The chemical problem at this site was how to cover a partly nonpolar surface while accommodating the charges around it. The target, an HMA domain-containing protein from Bacteroidales, presented a helix bearing methionine, glycine, leucine and alanine, with lysines and glutamates of both the helix and its surroundings close by.

Target sequence: METMTFKTNAKCMGCLAKIEEILQDKMNREEWNLDLSDSNRPQTVTSDKLAAGEIVELISKAGFKIEQMK

Starting design, a 92-residue minibinder: SYSEREAERIFRRAIKIAKKESDVREIIENSEIVGREFDEEHLNFAFEVRHPKKGRFALVLDLTGEPGLYKFMVVPLDRKNKFFRVFYINLN

A model of the two together, with the target as the first chain:
């Protein structure tokens, strides 16, 4: 099980809602988080169901900027 | 694009349709509005609400579709809450 961290331009609760909709049929809600209180707005995924590239593809298709952090 | 006033007007039409589901209606009618948000970059309009028993929700209108074709979402803000609903709404 690996924790992947991404930087996004998802900055609001409406953005959180769209990400939740995208991920709801891909993984459990406990497997990801978006911290809106952090100025970098990190999104974390702790799962072995999707690779980082697949997460980037899904979130990018929704119109968000996203890149994996190391 | 949409002004905030236009977005709120569309939101109020969408919420009437979403309230046809009784669980959604109960959340909307029994919650306190504690914030509002219009995101011009991502084209969404939202209210944050707090239900006395069920916790916090975002009521979100997604304006990125074709005019008249909208997505309305009821979204738990507490990660333990699994109540999530999506409505695809045609106002044409």
């Amino acid at each position: 099980m690996e924790t992947m961290t991404f930087k996004t331009n998802a900055k609001c609760m409406g953005c959180l809602a769209k990400i939740e909709e995208i991920l709801q049929d891909k993984m459990n809600r406990e497997e990801w988080n978006l911290d809106l209180s952090d100025s970098n707005r990190p999104q974390t995924v702790t799962s072995d169901k999707l690779a980082a590239g697949e997460i980037v593809e899904l979130i990018s298709k929704a119109g968000f900027k996203i890149e994996q952090m190391k | 694009s949409y002004s905030e006033r236009e977005a709120e007007r569309i939101f109020r039409r969408a919420i009437k349709i979403a309230k046809k589901e009784s669980d959604v209606r109960e959340i909307i009618e029994n919650s306190e509005i504690v914030g509002r948000e219009f995101d011009e970059e991502h084209l969404n309009f939202a209210f944050e609400v707090r239900h006395p028993k069920k916790g916090r929700f975002a009521l979100v209108l997604d304006l990125t579709g074709e005019p008249g074709l909208y997505k309305f979402m009821v979204v738990p803000l507490d990660r333990k809450n699994k109540f999530f609903r999506v409505f695809y709404i045609n106002l044409n």

Nothing here was measured: the structures were computed, and every binding outcome was inferred from them.

The binder began with its β-sheet against the target's Met13, Gly14 and Ala17. Its acidic residues paired with the target's Lys11 and Lys18, and its lysines with Glu21 and Glu30. Each step was compared with the parent sequence, the best design up to that point.

## Step 1: Strands 4 and 5

As a result of R12E+M73Y+V86L, predicted affinity increased. On strand 4, Tyr73 kept methionine's packing against the target's Ala17 and Glu21 and added a hydrogen bond to Glu21, a plausible benefit of a ring tipped with a hydroxyl. Leu86 met Glu21 as valine had, while helical position 12 had no lasting target contact in either form. Their separate contributions were unresolved, and all three entered the parent sequence.

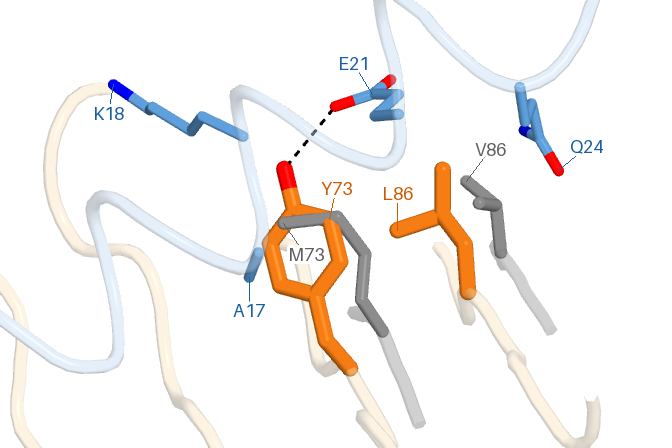
M73Y and V86L near the target's Ala17, Lys18, Glu21 and Gln24, with old side chains gray, new ones orange and target residues blue. The close-ups each come from a single predicted structure, whose polar contacts are dashed; only those that persist from model to model count as bonds in the text.

## Step 2: Positions 62, 73 and 84

Carrying D62N+Y73L+F84L, the binder was predicted to be far weaker than the parent sequence. It could not be placed reliably on the target, so its contacts were unknown. The substitutions removed the charge that paired with the target's Lys18, the hydroxyl that bonded to Glu21, and a loop ring that lay against Glu20, Glu21 and Gln24. Any of these losses could have mattered.

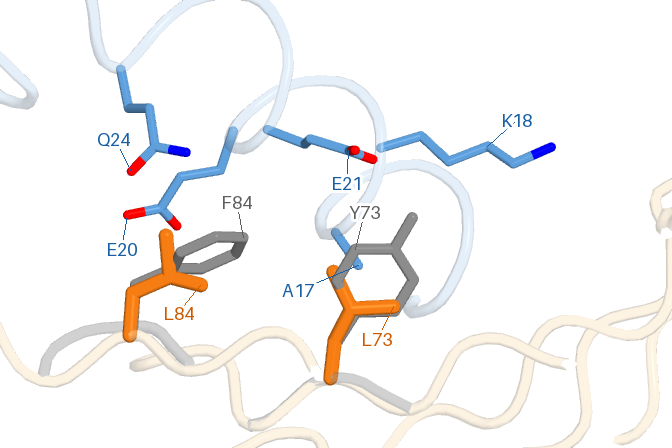
F84L and Y73L, overlaid on the parent's pose, near the target's Ala17, Lys18, Glu20, Glu21 and Gln24.

## Step 3: The loop after strand 4

Where R79Y+F84R was made, computed affinity slipped. Arg79, despite lying near the target's like-charged Arg29, had hydrogen-bonded to the backbone of Glu30 and Trp32; tyrosine kept only some of its packing. Arg84 formed a salt bridge with the target's Glu20, but gave up phenylalanine's packing and approached Arg29. The new ion pair apparently did not repay these costs.

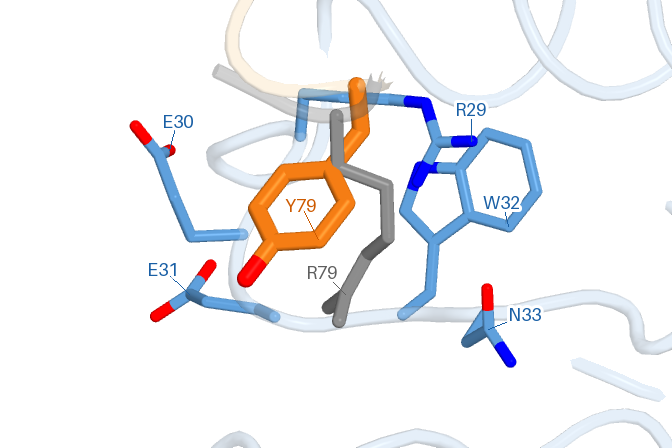
R79Y beside the target's Arg29, Glu30, Glu31, Trp32 and Asn33.

## Step 4: Positions 46 and 84

Once A46V+F84D was introduced, the binder became much weaker in the prediction. Val46 on strand 2 touched the target's Met13, as alanine had. Asp84 lost the ring's contacts and put a negative charge near the target's Glu20. Lost packing and repulsion were the likelier explanation, although valine was not tested alone.

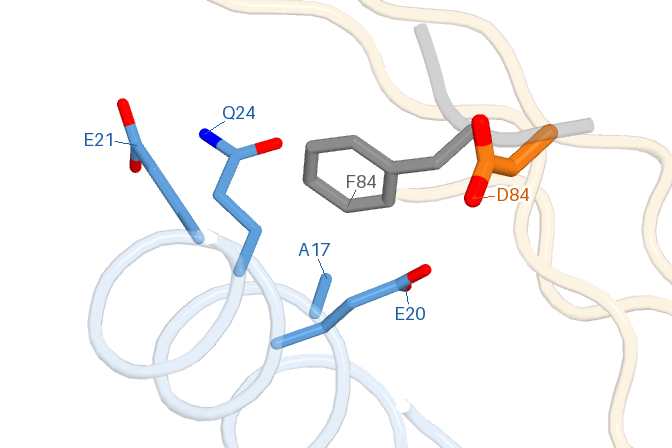
F84D near the target's Ala17, Glu20, Glu21 and Gln24.

## Step 5: Positions 42 and 75

As a result of H42F+V75F, modelled affinity rose. In its loop, Phe42 retained histidine's contacts with the target's Cys15 and Phe64, reached Asn9, and made a backbone hydrogen bond to Lys18. On strand 4, Phe75 extended valine's coverage of the target's Leu16 and Ala17 to Glu20. Both probably buried more nonpolar surface, and the pair was carried forward.

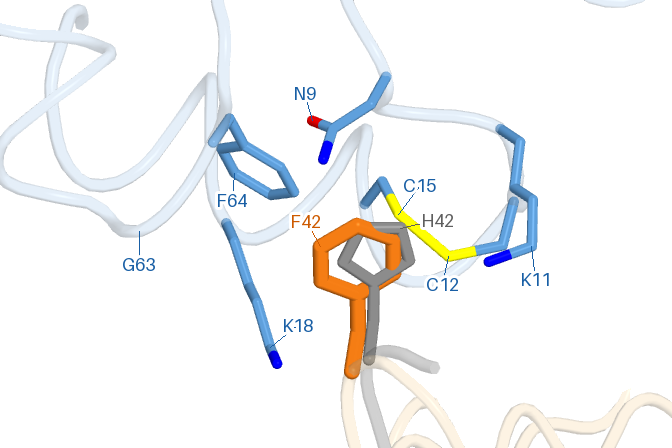
H42F among the target's Asn9, Lys11, Cys12, Cys15, Lys18, Gly63 and Phe64.

## Step 6: Strands 1 and 2

Carrying D39K+N44Y, the binder was probably much weaker than the parent sequence. Reversing the charge at position 39 removed its salt bridge with the target's Lys11, and the binder's Glu41 lost its bridge to that lysine too. Tyr44 lay against the target's Gly14 and Cys15 but lacked asparagine's hydrogen bond to Lys18. The added bulk seemed a poor exchange for these polar interactions.

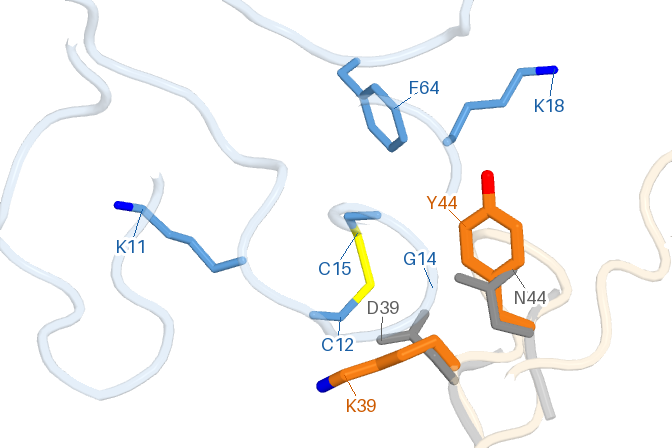
N44Y and D39K near the target's Lys11, Cys12, Gly14, Cys15, Lys18 and Phe64.

## Step 7: Positions 37 and 75

Where E37D+F75G was made, predicted affinity fell sharply. Glu37 on strand 1 had rested on the target's Cys12 and Met13 and hydrogen-bonded to the backbone of Met13 and Gly14. Aspartate, with the same charge but one methylene fewer, only grazed this region. Gly75 left no side chain to cover the target's Leu16, Ala17 and Glu20. Both substitutions presumably sacrificed useful reach.

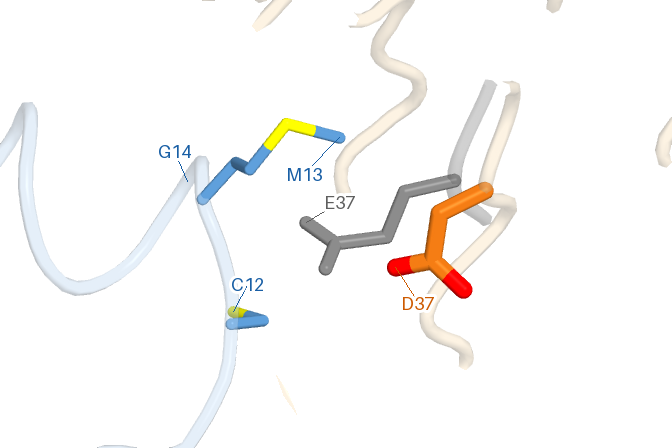
E37D beside the target's Cys12, Met13 and Gly14.

## Step 8: Strands 3 and 4

Once V60I+F75L was introduced, the binder became tighter in the prediction. Valine at position 60 had touched the target's Gly14, and the longer isoleucine also reached Met13. Leu75 covered the same target residues as phenylalanine, suggesting that a ring was unnecessary there. Elsewhere, the binder's Phe42 gained packing on Lys11 and Cys12, while hydrogen bonds to Gly14 and Lys18 disappeared. A closer nonpolar fit may have outweighed those losses, and both substitutions joined the parent sequence.

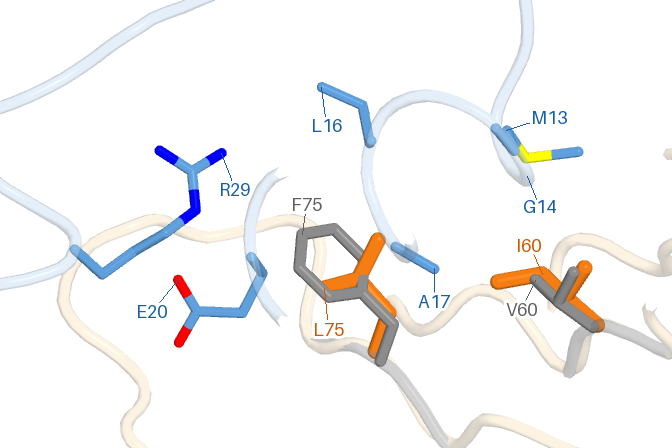
F75L and V60I near the target's Met13, Gly14, Leu16, Ala17, Glu20 and Arg29.

## Step 9: Across the sheet

As a result of E48M+D62I+L75I, computed affinity dropped steeply. The binder shifted on the target. Met48 still touched the target's Met13, as glutamate had, but Ile62 traded the salt bridge with Lys18 for contact with Ala17, and Ile75 no longer reached Glu20. The binder's Asp39 also lost its pairing with Lys11. The extra hydrophobicity apparently could not replace these ion pairs.

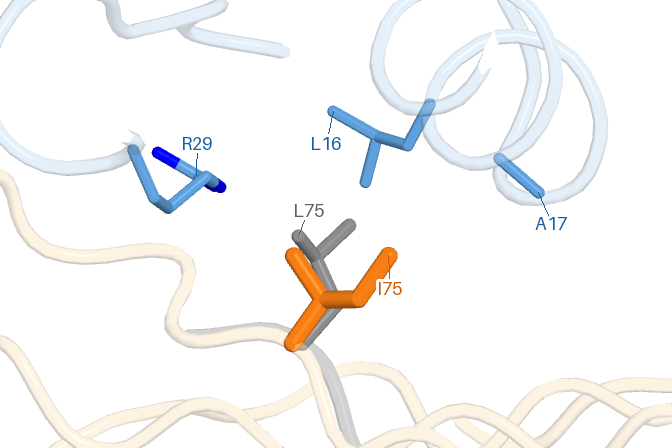
L75I near the target's Leu16, Ala17 and Arg29, with the old binder overlaid on the new pose.

## Step 10: Positions 37 and 44

Carrying E37F+N44S, the binder was expected to be weaker than the parent sequence. Phe37 kept contact with the target's Met13 but lost Cys12, and its ring could not accept the backbone hydrogen bond that glutamate had. Position 44 made only marginal contact as either asparagine or serine, which made the missing carboxylate the more likely cause.

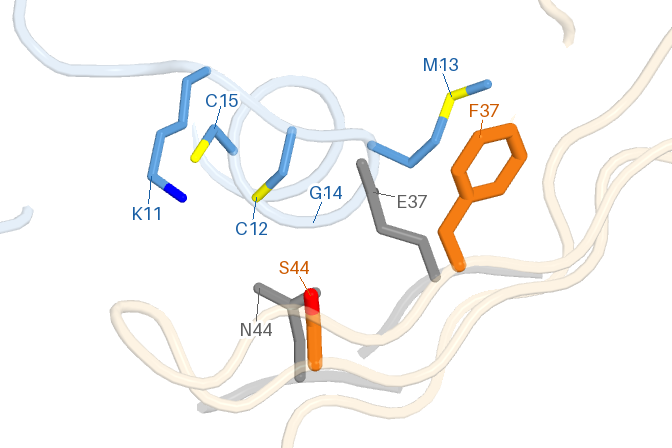
E37F and N44S near the target's Lys11, Cys12, Met13, Gly14 and Cys15.

## Step 11: Strand 2

Where F47E+V49I was made, modelled affinity declined. Phe47 had only brushed the target's Met13, and neither Glu47 nor either residue at position 49 held a persistent target contact. Direct contacts therefore explained little. Replacing a large hydrophobic residue with a charge may have disturbed the binder's own packing.

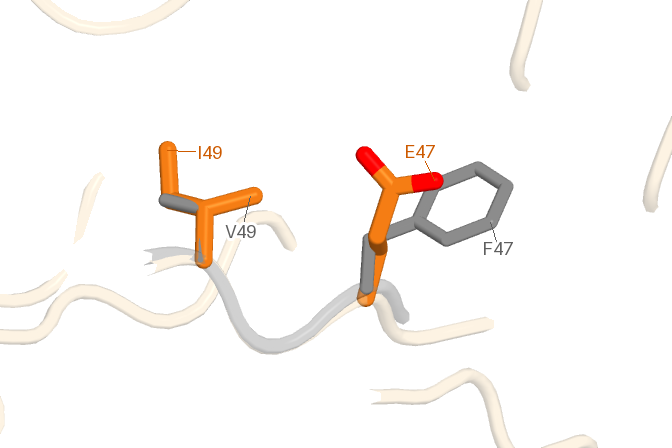
F47E and V49I, with no target residue close enough to be drawn.

## Step 12: Positions 60, 77 and 84

Once I60P+L77Q+F84Y was introduced, the binder became far weaker in the prediction. Pro60 still met the target's Met13 and Gly14 and added Ala17, but proline lacks a backbone NH and may have strained strand 3. Loop position 77 remained marginal to the target's Leu16. Tyr84 kept Glu20 but lost Glu21 and Gln24, so the proline could not be blamed alone.

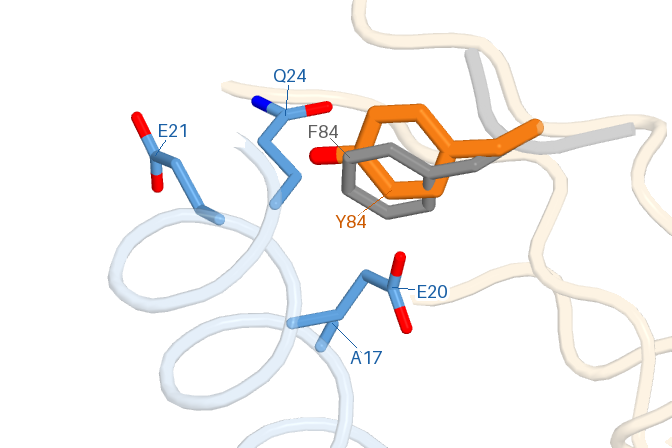
F84Y near the target's Ala17, Glu20, Glu21 and Gln24.

## Step 13: Asparagine and valine

As a result of F42N+L75V, predicted affinity decreased greatly. No dependable arrangement of the complex emerged. Phe42 had covered the target's Asn9, Lys11, Cys12, Cys15 and Phe64, a patch that small, polar asparagine would struggle to fill. Valine had been tolerated at position 75 in the earliest designs, which cast more suspicion on Asn42 without isolating it.

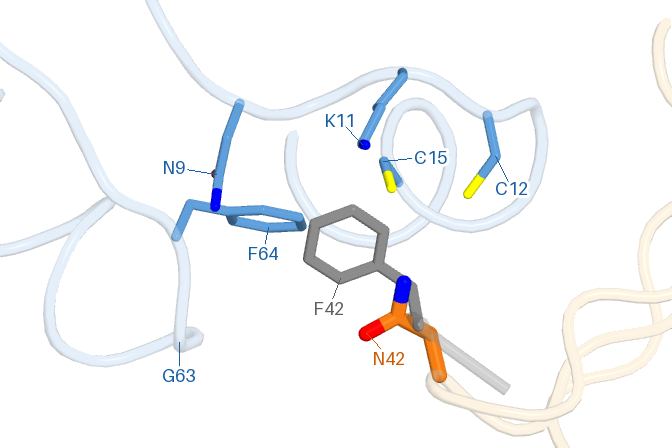
F42N among the target's Asn9, Lys11, Cys12, Cys15, Gly63 and Phe64.

## Step 14: Positions 42 and 71

Carrying F42Y+K71L, the binder was probably far weaker than the parent sequence. Tyr42 retained most of the ring's packing and hydrogen-bonded to the side chain and backbone of the target's Asn9. On strand 4, Leu71 lost lysine's salt bridge with the target's Glu21 and found no stable replacement. That loss, the cost of desolvating the new hydroxyl, or both could have outweighed the added bonds.

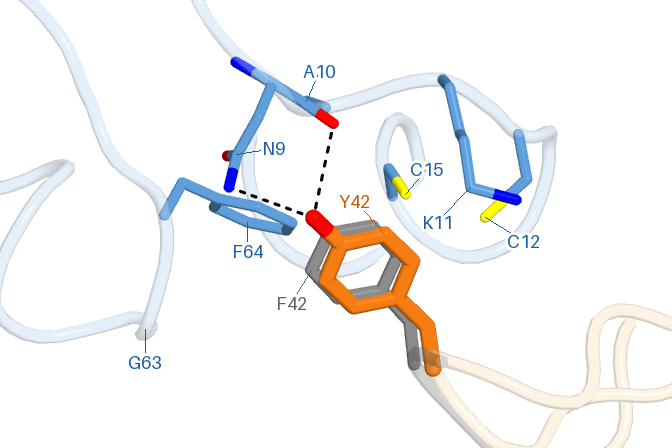
F42Y among the target's Asn9, Ala10, Lys11, Cys12, Cys15, Gly63 and Phe64.

## Step 15: Tyrosine and histidine

Where F42Y+L75H was made, computed affinity plunged. The binder's position was too uncertain to assign contacts. Histidine brought a polar ring to the position that had covered the target's Leu16 and Ala17. Tyr42 had now appeared in two much poorer variants, but each had another plausible liability, so its own effect remained uncertain.

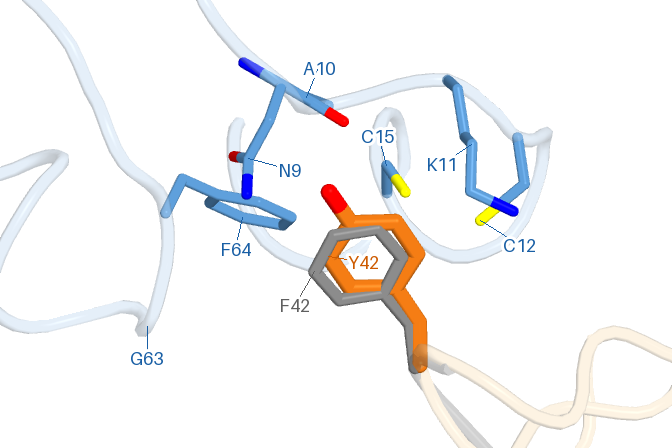
F42Y, overlaid on the parent's pose, near the target's Asn9, Ala10, Lys11, Cys12, Cys15, Gly63 and Phe64.

## Step 16: Positions 73 and 86

Once Y73R+L86F was introduced, the binder became weaker in the prediction. Arg73 replaced tyrosine's hydrogen bond to the target's Glu21 with a salt bridge, while Phe86 touched Glu21 as leucine had. Arginine also lay against the target's Lys18, which lost its bridge to the binder's Asp62. One ion pair thus seemed to come at the expense of another.

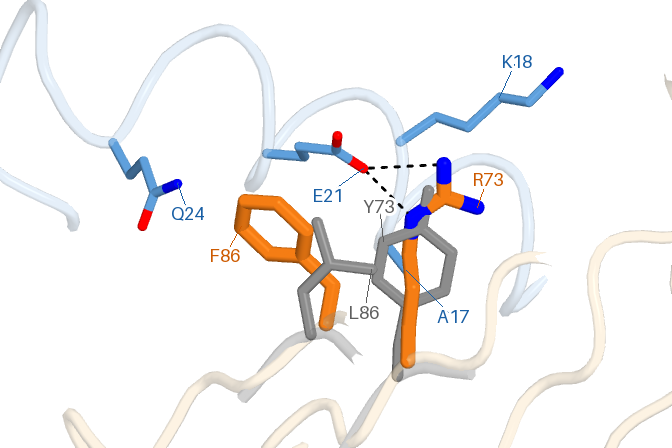
Y73R and L86F near the target's Ala17, Lys18, Glu21 and Gln24.

## The resulting design

The best design came from step 8 and carried R12E+H42F+V60I+M73Y+V75L+V86L relative to the start. It was predicted to bind far better than the starting design, with a confidently modelled interface.

Final sequence: SYSEREAERIFERAIKIAKKESDVREIIENSEIVGREFDEEFLNFAFEVRHPKKGRFALILDLTGEPGLYKFYVLPLDRKNKFFRLFYINLN

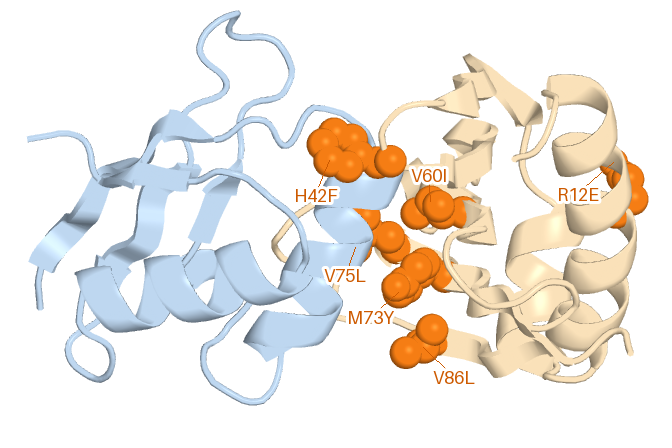
The whole final complex, with the target pale blue, the binder pale orange and side chains that differ from the start as orange spheres.

## What this target wanted

The predictions favored nonpolar side chains of suitable shape at the core of the interface: Phe42 against the target's Cys15 and Phe64, Ile60 over Met13 and Gly14, Leu75 across Leu16, Ala17 and Glu20, and Phe84 along Glu20, Glu21 and Gln24. Tyr73 supplied both packing and a hydrogen bond to the target's Glu21, with Leu86 alongside.

Around that core, they favored polar groups with the appropriate charge and reach. The binder's Asp39 and Glu41 paired with the target's Lys11, Asp62 with Lys18, Lys71 with Glu21, and Lys82 with Glu30, while Glu37 and Arg79 bonded to the target's backbone.

Because substitutions came in groups, the warnings were inferences. The predictions argued against removing or reversing those charges, shortening Glu37, putting polar side chains at positions 42, 75 or 84, shrinking position 75 to glycine, and placing proline in strand 3. A new hydrogen bond or salt bridge was no guarantee of better predicted binding when it came at the cost of existing interactions.